# Substitutions in an antibody Fv against ferredoxin

The starting design is an antibody Fv modelled against the C-terminal stretch of ferredoxin.

Target: MAYVIAQPCVDVKDKACVDECPVDCIYEGVRSLYINPNECVDCGACEPVCPVEAIFYEDDVPEEWAWYKDAAVSYFDEIGDLGGAADAGPLGKDPAGVTALPPQSRA

Starting design: VH: EVQLVQSGAEVKKPGESLKISCKGSGYTSTDYVFGWVRQMPGKGLEWMGMILLDDDFKYYSEKFKVQVTISADKSISTAYLQWSSLKASDTAMYYCARYKITREYFDEYWGQGTLVTVSS VL: DIVMTQTPLSLSVTPGQPASISCRSSQSFEHSNGFVLHHWYLQKPGQSPQLLIYEVSKRASGVPDRFSGSGSGTDFTLKISRVEAEDVGVYYCMQQRGFDKTFGQGTKVEIK

Modelled complex:
């Protein structure tokens, strides 16, 4: 069970949630942030600090954004577990669905 | 110059299968989206769906979700639209469009269209 | 379901005169940050559609400055300050939400 970052984070990447994660499992992609579900300990500390309300418990993700759960799983299956976001730094990659998403904010 | 070249017009009977193509040229990027738009005779434009060329990610408009299959072959920069069993109501002009969605600019090109006629 | 309603559906315009086309969506797709993907297209007789205006008011490359777009919320407008013979065709508004796009029904512009 894990928390999921959904569409409001795309093209925003506020990062307030990163400092709140006790296991350092919130990774930075190109357009958004991603919680590694294999590393998440389901504490919920990241959810209330997001200024755009992008973070949900996996069972509470709105239906139209449910695909973000599967996107996170596939993303980390592809790139592997990195053992901590701070040491990994920004990744040069997003899930395919996020890549295909139209712009979500002004540049 | 970027060009999108669609396959030629088709005349088919109900129940037949069909696969039409849209080939892009004049570019090397693989993060483009190919979209399909239907225009029935004398009618407006309808969004059918899209595919990300470099990936198997695709989206279908609800109206078309079970009606067609969208696919791609990235090695030849080609997108496809396919019916397993055509209906007379599938008679239309079908356009492909290619776009790269970025925060910095909007880049959109259209193919010439493929006329599909389905009649008994 | 989202509906984009254009008015008028047909315009007959004297060359050199202005034209205005309205597009109303059944609901706003404006993001909480104010961003909306609303575009205008022209399909000239016998041709593929071409982008005229993107993101409400930005002119696509090569589009003359006599074309302008405006609007917010559910109400959007395309204006042509002086209609020319090459402007004939069908104009479509379109609004994108996620991966889905909804076109208006079209406005046919003719020269009288």
């Amino acid at each position: 069970m894990a928390y999921v970052i959904a569409q409001p984070c795309v093209d925003v990447k506020d990062k307030a949630c990163v400092d709140e994660c006790p296991v350092d499992c919130i990774y930075e992609g190109v357009r958004s942030l991603y919680i590694n579900p294999n590393e998440c300990v389901d504490c919920g500390a990241c959810e209330p600090v997001c200024p755009v309300e992008a973070i949900f418990y996996e069972d509470d993700v709105p239906e139209e954004w449910a695909w973000y759960k599967d996107a996170a799983v596939s993303y980390f299956d592809e790139i592997g577990d990195l053992g901590g976001a701070a040491d990994a730094g920004p990744l040069g990659k997003d899930p395919a669905g996020v890549t295909a998403l139209p712009p979500q904010s002004r540049a | 110059e970027v060009q999108l070249v669609q396959s030629g017009a088709e005349v088919k009977k109900p129940g037949e299968s069909l696969k039409i193509s849209c080939k892009g040229s004049g570019y090397t990027s693989t993060d483009y989206v190919f979209g399909w738009v239907r225009q029935m005779p004398g009618k407006g434009l309808e969004w059918m769906g899209m595919i990300l060329l470099d990936d198997d990610f695709k989206y279908y408009s609800e109206k078309f979700k079970v009606q067609v299959t969208i696919s791609a072959d990235k090695s030849i920069s080609t997108a496809y639209l396919q019916w397993s069993s055509l209906k007379a109501s599938d008679t239309a002009m079908y356009y492909c469009a290619r776009y790269k969605i970025t925060r910095e600019y909007f880049d959109e090109y259209w193919g010439q269209g493929t006329l599909v006629t389905v009649s008994s | 379901d989202i509906v984009m309603t254009q008015t008028p559906l047909s315009l007959s315009v004297t060359p050199g005169q202005p034209a205005s086309i309205s597009c109303r969506s059944s609901q706003s797709f404006e993001h909480s940050n104010g961003f909306v993907l609303h575009h205008w297209y022209l399909q000239k007789p016998g041709q593929s559609p071409q982008l005229l205006i993107y993101e409400v008011s930005k002119r696509a490359s090569g589009v003359p400055d006599r074309f302008s777009g405006s609007g917010s919320g559910t109400d959007f407008t395309l204006k042509i300050s002086r209609v020319e013979a090459e402007d004939v065709g069908v104009y479509y508004c379109m609004q994108q939400r996620g991966f889905d796009k909804t076109f208006g029904q079209g406005t046919k512009v003719e020269i009288k």

All structures are computer-generated, and effects on binding are predicted from them, not measured. Binder residues carry H: or L: for the heavy or light chain, and target residues have no prefix. Numbering is sequential along each chain.

H:Val33, H:Leu52, H:Asp55 and H:Phe57 cover the short helix from Ala96 to Ala100, while L:Phe99 lies between that helix and Trp67. H:Ile101, L:Phe35, L:Leu37 and L:Gln96 follow the loop from Pro102 to Arg106. H:Arg103 rests against Asp11, and L:Arg97 forms a salt bridge with Glu64.

## Round 1: H:I101R and H:T102V

With H:I101R and H:T102V in CDR-H3, predicted binding is far weaker than for the starting design. H:Ile101 lies against Pro102 and Pro103, and H:Thr102 grazes Pro103, but the variant has no reliable placement. A charged arginine may suit the nonpolar proline rings poorly, though neither substitution is tested alone.

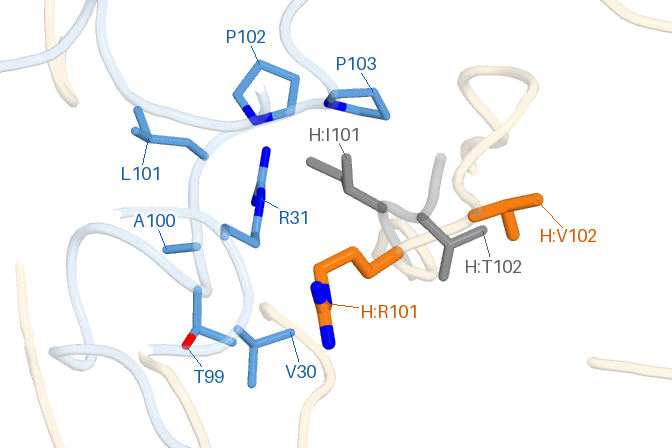
H:I101R and H:T102V near Pro102 and Pro103, with old side chains gray, new ones orange and target residues blue. The close-ups each come from a single predicted structure, whose polar contacts are dashed; the text counts only contacts that most of the models share.

## Round 2: H:F57N and H:I101Y

Combining H:F57N in CDR-H2 with H:I101Y is expected to reduce affinity sharply. The original residues cover Ala96, Gly97, Ala100 and the two prolines, and no convincing pose emerges without them. Either a small polar group facing the helix or a bulky ring facing the prolines could be responsible.

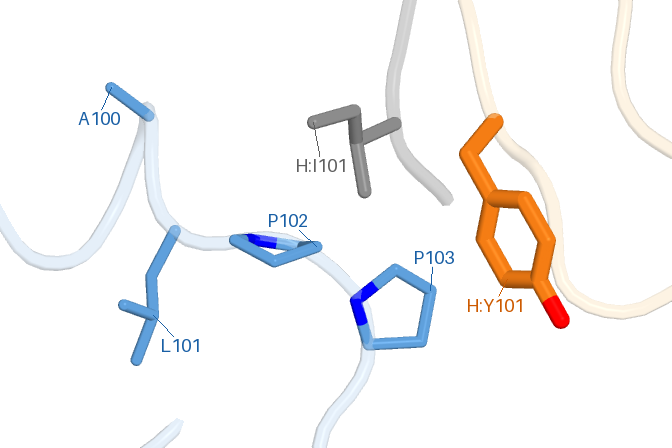
H:I101Y laid onto the earlier design's pose, near Pro102 and Pro103.

## Round 3: H:F57V and L:N33L

The pair H:F57V and L:N33L greatly underperforms in silico. Valine lacks the reach of the ring it replaces on the helix, and leucine removes a CDR-L1 amide that brushes Gln104 and Ser105. The variant's position is too uncertain to show which matters more.

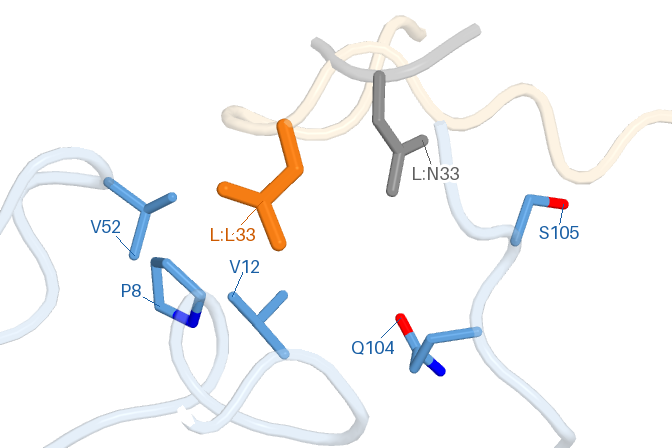
L:N33L with Val12, Gln104 and Ser105.

## Round 4: H:F57L

H:F57L alone is predicted to diminish binding severely. Phenylalanine spans Ala96, Gly97 and Ala100, whereas the leucine variant finds no dependable pose. Alanine and glycine leave a shallow helix surface, which probably fits a flat ring better than a branched chain, even a hydrophobic one.

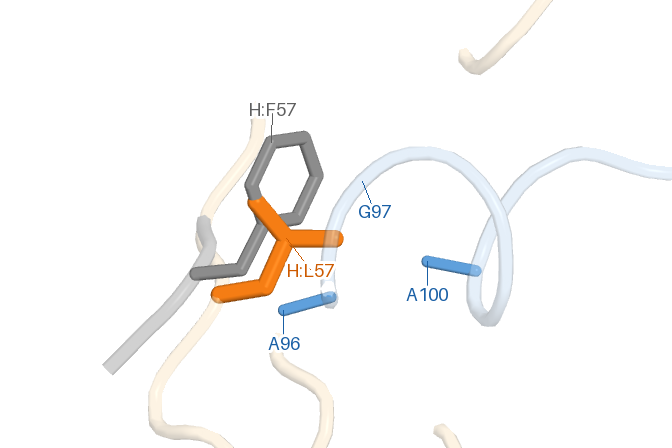
H:F57L laid onto the earlier design's pose, beside Ala96, Gly97 and Ala100.

## Round 5: L:F99D

L:F99D in CDR-L3 makes predicted binding much weaker. The original ring contacts Trp67, Gly97, Ala100 and Leu101, and with aspartate the Fv cannot be placed reliably. Stripping water from a carboxylate in this largely nonpolar site is likely to be costly.

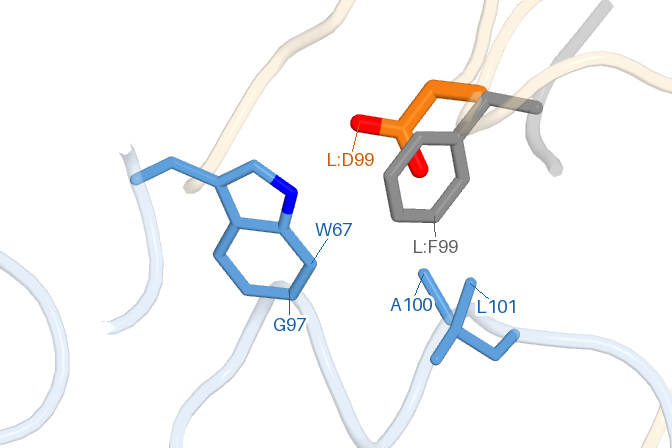
L:F99D among Trp67, Gly97, Ala100 and Leu101.

## Round 6: L:G98W

L:G98W outperforms the starting design in silico, and this variant becomes the working design. Glycine only skims Leu101 and Pro102, while tryptophan reaches from CDR-L3 to Gln7 and Trp65. The extra surface covered by the indole may account for the gain.

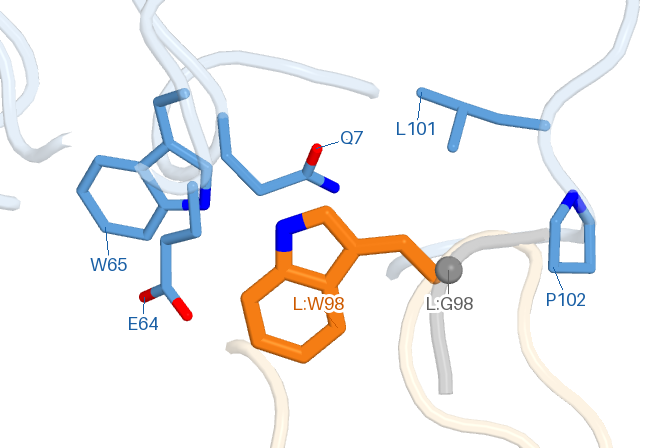
L:G98W with Gln7, Trp65, Leu101 and Pro102.

## Round 7: L:L37Y

Adding L:L37Y in CDR-L1 is expected to reduce affinity greatly. Leucine sits against Pro102, and the tyrosine variant has no well-defined pose. The longer, rigid side chain may crowd the target's loop.

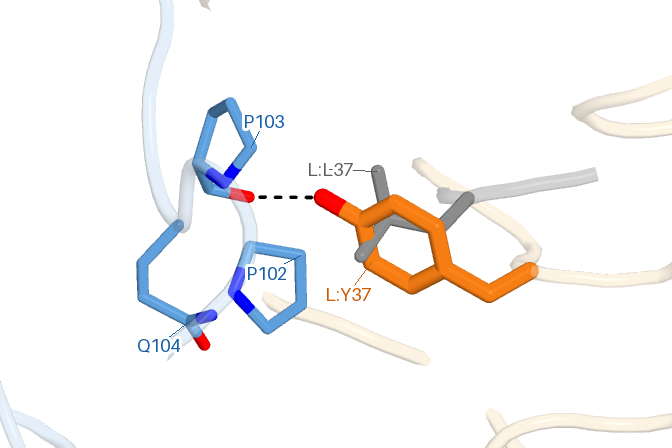
L:L37Y near Pro102, Pro103 and Gln104.

## Round 8: L:F99H

L:F99H is predicted to boost binding and is carried forward. Histidine keeps the contacts with Trp67, Gly97, Ala100 and Leu101 and adds a hydrogen bond to the Gly97 backbone. Unlike aspartate, it seems to supply a polar partner without giving up ring packing.

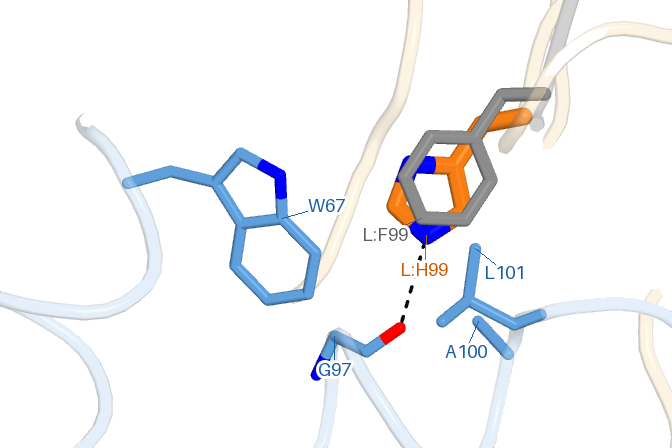
L:F99H among Trp67, Gly97, Ala100 and Leu101.

## Round 9: H:I101V and L:W98G

With H:I101V and the reversion L:W98G, predicted binding is stronger, and both enter the working design. H:Ile101 has no persistent contact by this stage, whereas valine rests on Thr99. The restored glycine gives up the tryptophan's packing on Gln7 and Trp65, but L:His31 now lies against Pro8 and hydrogen-bonds to its backbone. Smaller side chains may let the Fv settle differently, although neither substitution can be credited alone.

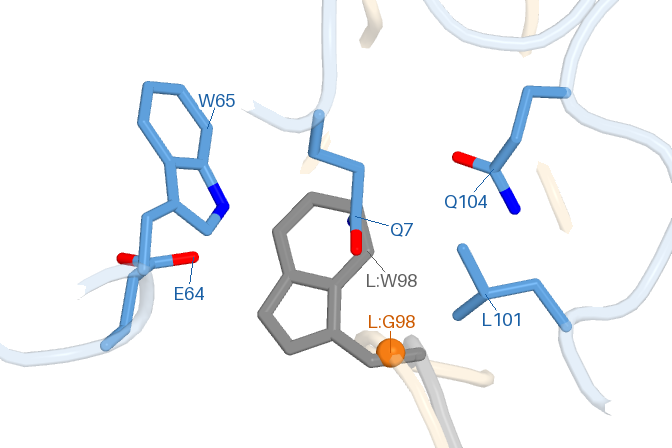
L:W98G with Gln7, Trp65 and Leu101.

## Round 10: H:F57L

On the updated working design, H:F57L again underperforms in silico by a wide margin. Leucine keeps Ala96 but loses Gly97 and Ala100, supporting the idea that this position must span the helix face.

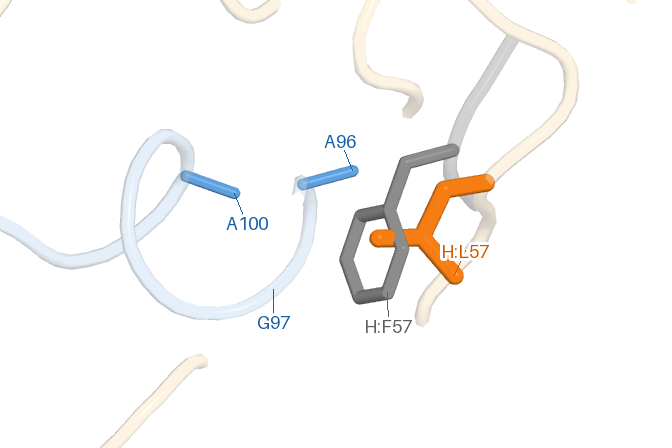
H:F57L beside Ala96, Gly97 and Ala100.

## Round 11: L:H99Y

L:H99Y is expected to reduce affinity. Tyrosine retains the Gly97 hydrogen bond and most of the packing, but misses Trp67, and L:His31 loses its hold on Pro8. The larger ring may satisfy Gly97 only by displacing neighbouring parts of the light chain.

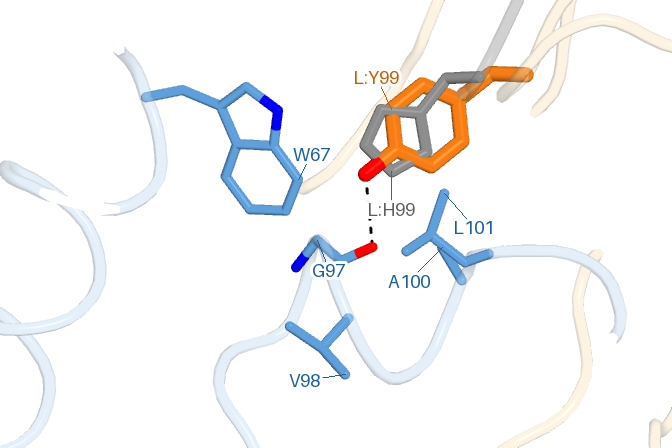
L:H99Y with Trp67, Gly97, Ala100 and Leu101.

## Round 12: L:E30V

L:E30V in CDR-L1 is expected to enhance affinity and is kept. Neither side chain contacts the target steadily, so the effect appears indirect. The adjacent L:His31 gains packing on Gln7 and hydrogen bonds to Gln104 and the Val10 backbone, while giving up its bond to Pro8. H:Val33 also leaves Ala100. Valine may favor a loop shape that presents the histidine better.

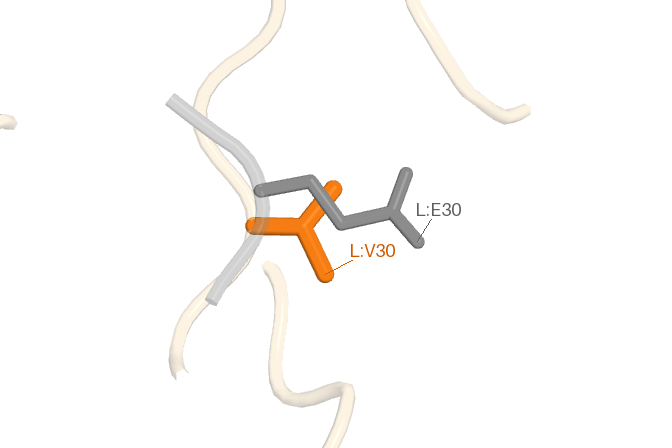
L:E30V, with no target residue near enough to draw.

## Round 13: L:H31Q and L:F35Y

Together, L:H31Q and L:F35Y leave predicted binding far weaker. Tyrosine covers Gln104, Ser105 and Arg106 as phenylalanine does, but glutamine only grazes Gln7 and Gln104 in place of the histidine's network. L:Ser32 and H:Arg103 lose hydrogen bonds to Pro8 and Ser105, respectively, and H:Leu52 leaves Ala100. Losing the imidazole is a plausible cause, but the tyrosine may contribute.

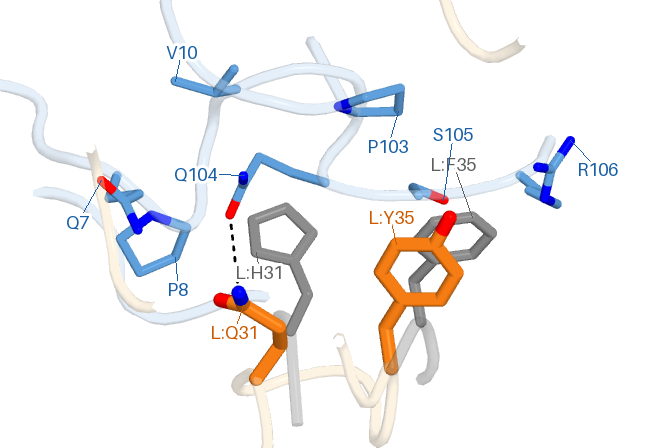
L:H31Q and L:F35Y with Gln7, Pro8, Val10 and Gln104 to Arg106.

## Round 14: H:E104Q and L:F35Y

Pairing H:E104Q with L:F35Y is predicted to diminish binding greatly. The heavy-chain substitution removes a negative charge near Arg106 and only brushes the prolines. Tyrosine adds a hydrogen bond to the Gln104 backbone, as does L:Ser32 to that of Val52. However, H:Arg103 loses its bonds to Ser105 and Arg106, and H:Leu52 leaves Ala100. The new bonds apparently fail to offset these losses.

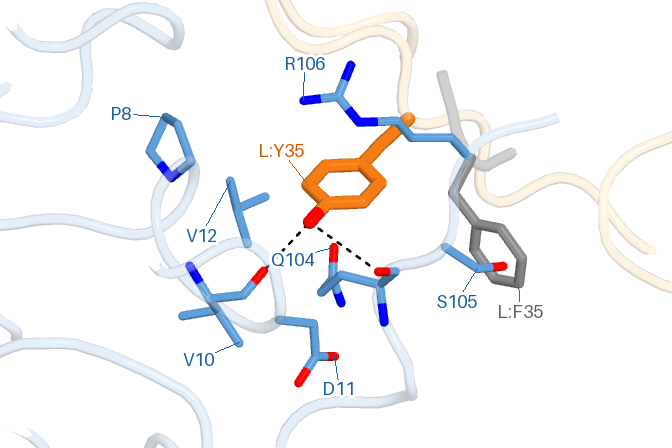
L:F35Y beside Gln104, Ser105 and Arg106.

## Round 15: H:R103W

H:R103W leaves predicted binding essentially unchanged and is not adopted. Arginine hydrogen-bonds to Ser105 and, through its backbone, to Arg106 and Ala107, while tryptophan makes no lasting contact. The contacts do not explain this tolerance, though bonds to an exposed chain end may be worth little.

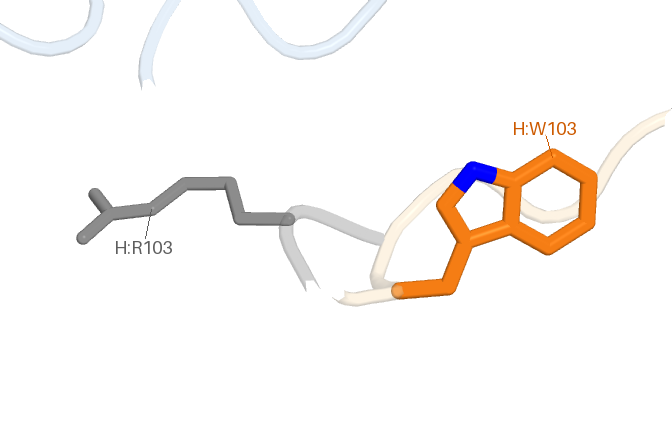
H:R103W with the old binder laid onto the new pose and no target residue near enough to draw.

## Round 16: H:V101M and H:Y105Q

The CDR-H3 pair H:V101M and H:Y105Q underperforms in silico. Methionine trades Thr99 for Pro102 and Pro103, and glutamine drops the tyrosine's faint contact with Arg106. L:Phe35 gains Pro103, but H:Leu52, H:Arg103 and L:His31 lose interactions with Ala100, Arg106 and Gln7, respectively. The cost may therefore be spread across the interface.

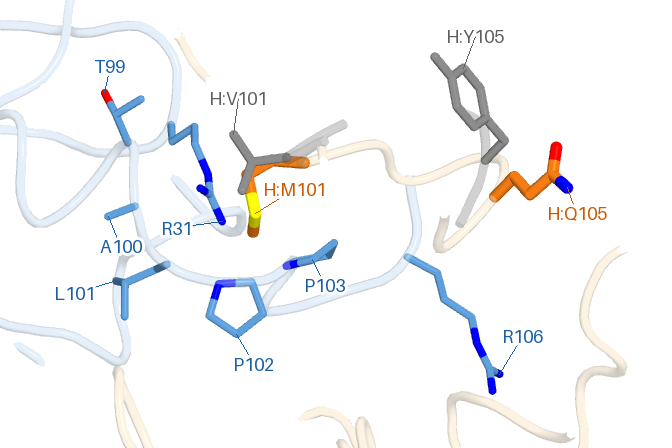
H:V101M and H:Y105Q with Thr99, Pro102, Pro103 and Arg106.

## Round 17: H:F57Y

With H:F57Y, predicted binding is much weaker. Tyrosine still covers Ala96, Gly97 and Ala100, so its own contacts offer no explanation. H:Val33 regains Ala100, but L:His31 loses packing on Gln7 and Pro8, and H:Arg103 its bond to Ser105. Accommodating the hydroxyl may disturb the wider fit.

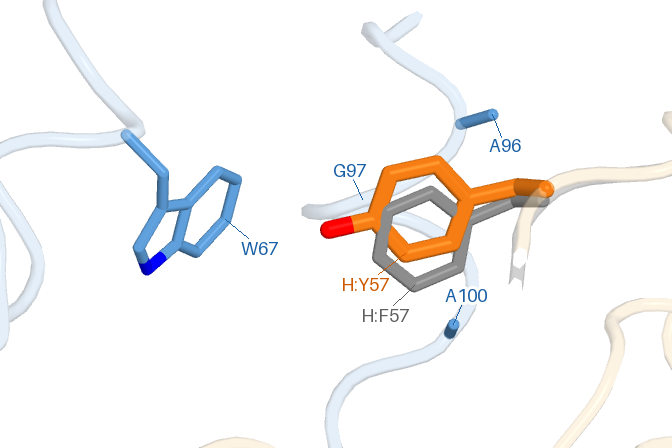
H:F57Y with Trp67, Ala96, Gly97 and Ala100.

## Round 18: L:L37W and L:R97L

L:L37W with L:R97L is expected to reduce affinity. Tryptophan extends the Pro102 contact to Pro103 and Arg106 and hydrogen-bonds to the Pro103 backbone, but leucine abandons the Glu64 salt bridge. The pose shifts, pulling H:Phe57 off Ala100 and H:Val101 off Thr99. Added bulk, lost charge or both could be responsible.

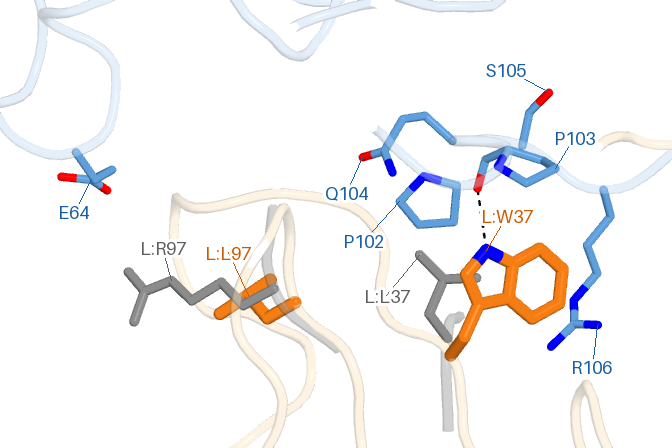
L:L37W and L:R97L with Glu64, Pro102, Pro103 and Arg106.

## The final design and what the target favors

The best design overall is that of round 12, carrying H:I101V, L:E30V and L:F99H. Its predicted binding is far stronger than the starting design's, and its modelled interface is well defined.

Final design: VH: EVQLVQSGAEVKKPGESLKISCKGSGYTSTDYVFGWVRQMPGKGLEWMGMILLDDDFKYYSEKFKVQVTISADKSISTAYLQWSSLKASDTAMYYCARYKVTREYFDEYWGQGTLVTVSS VL: DIVMTQTPLSLSVTPGQPASISCRSSQSFVHSNGFVLHHWYLQKPGQSPQLLIYEVSKRASGVPDRFSGSGSGTDFTLKISRVEAEDVGVYYCMQQRGHDKTFGQGTKVEIK

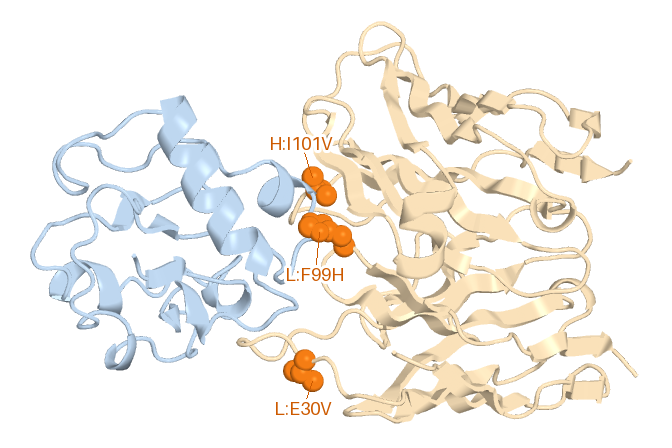
The final complex, with the target pale blue, the binder pale orange and the side chains from H:I101V, L:E30V and L:F99H as orange spheres.

On the helix, the predictions favor a flat, nonpolar phenylalanine at H:57 over both leucine and tyrosine. At L:99 they favor histidine, a compact ring that reaches Trp67 while hydrogen-bonding to Gly97. Aspartate and tyrosine are best avoided there.

Around Thr99 and the prolines, modest aliphatic side chains fare best: leucine at L:37 and, on evidence from paired substitutions only, valine at H:101. In CDR-L1, valine is preferred to glutamate at L:30, apparently helping L:His31 bridge Gln7, Pro8, Val10 and Gln104. Paired substitutions also argue for keeping that histidine, L:Phe35 along the target's tail and L:Arg97 opposite Glu64, whereas H:103 tolerates tryptophan. Overall, the predictions disfavor enlarging a side chain for a local contact when the Fv loses contacts elsewhere as a result.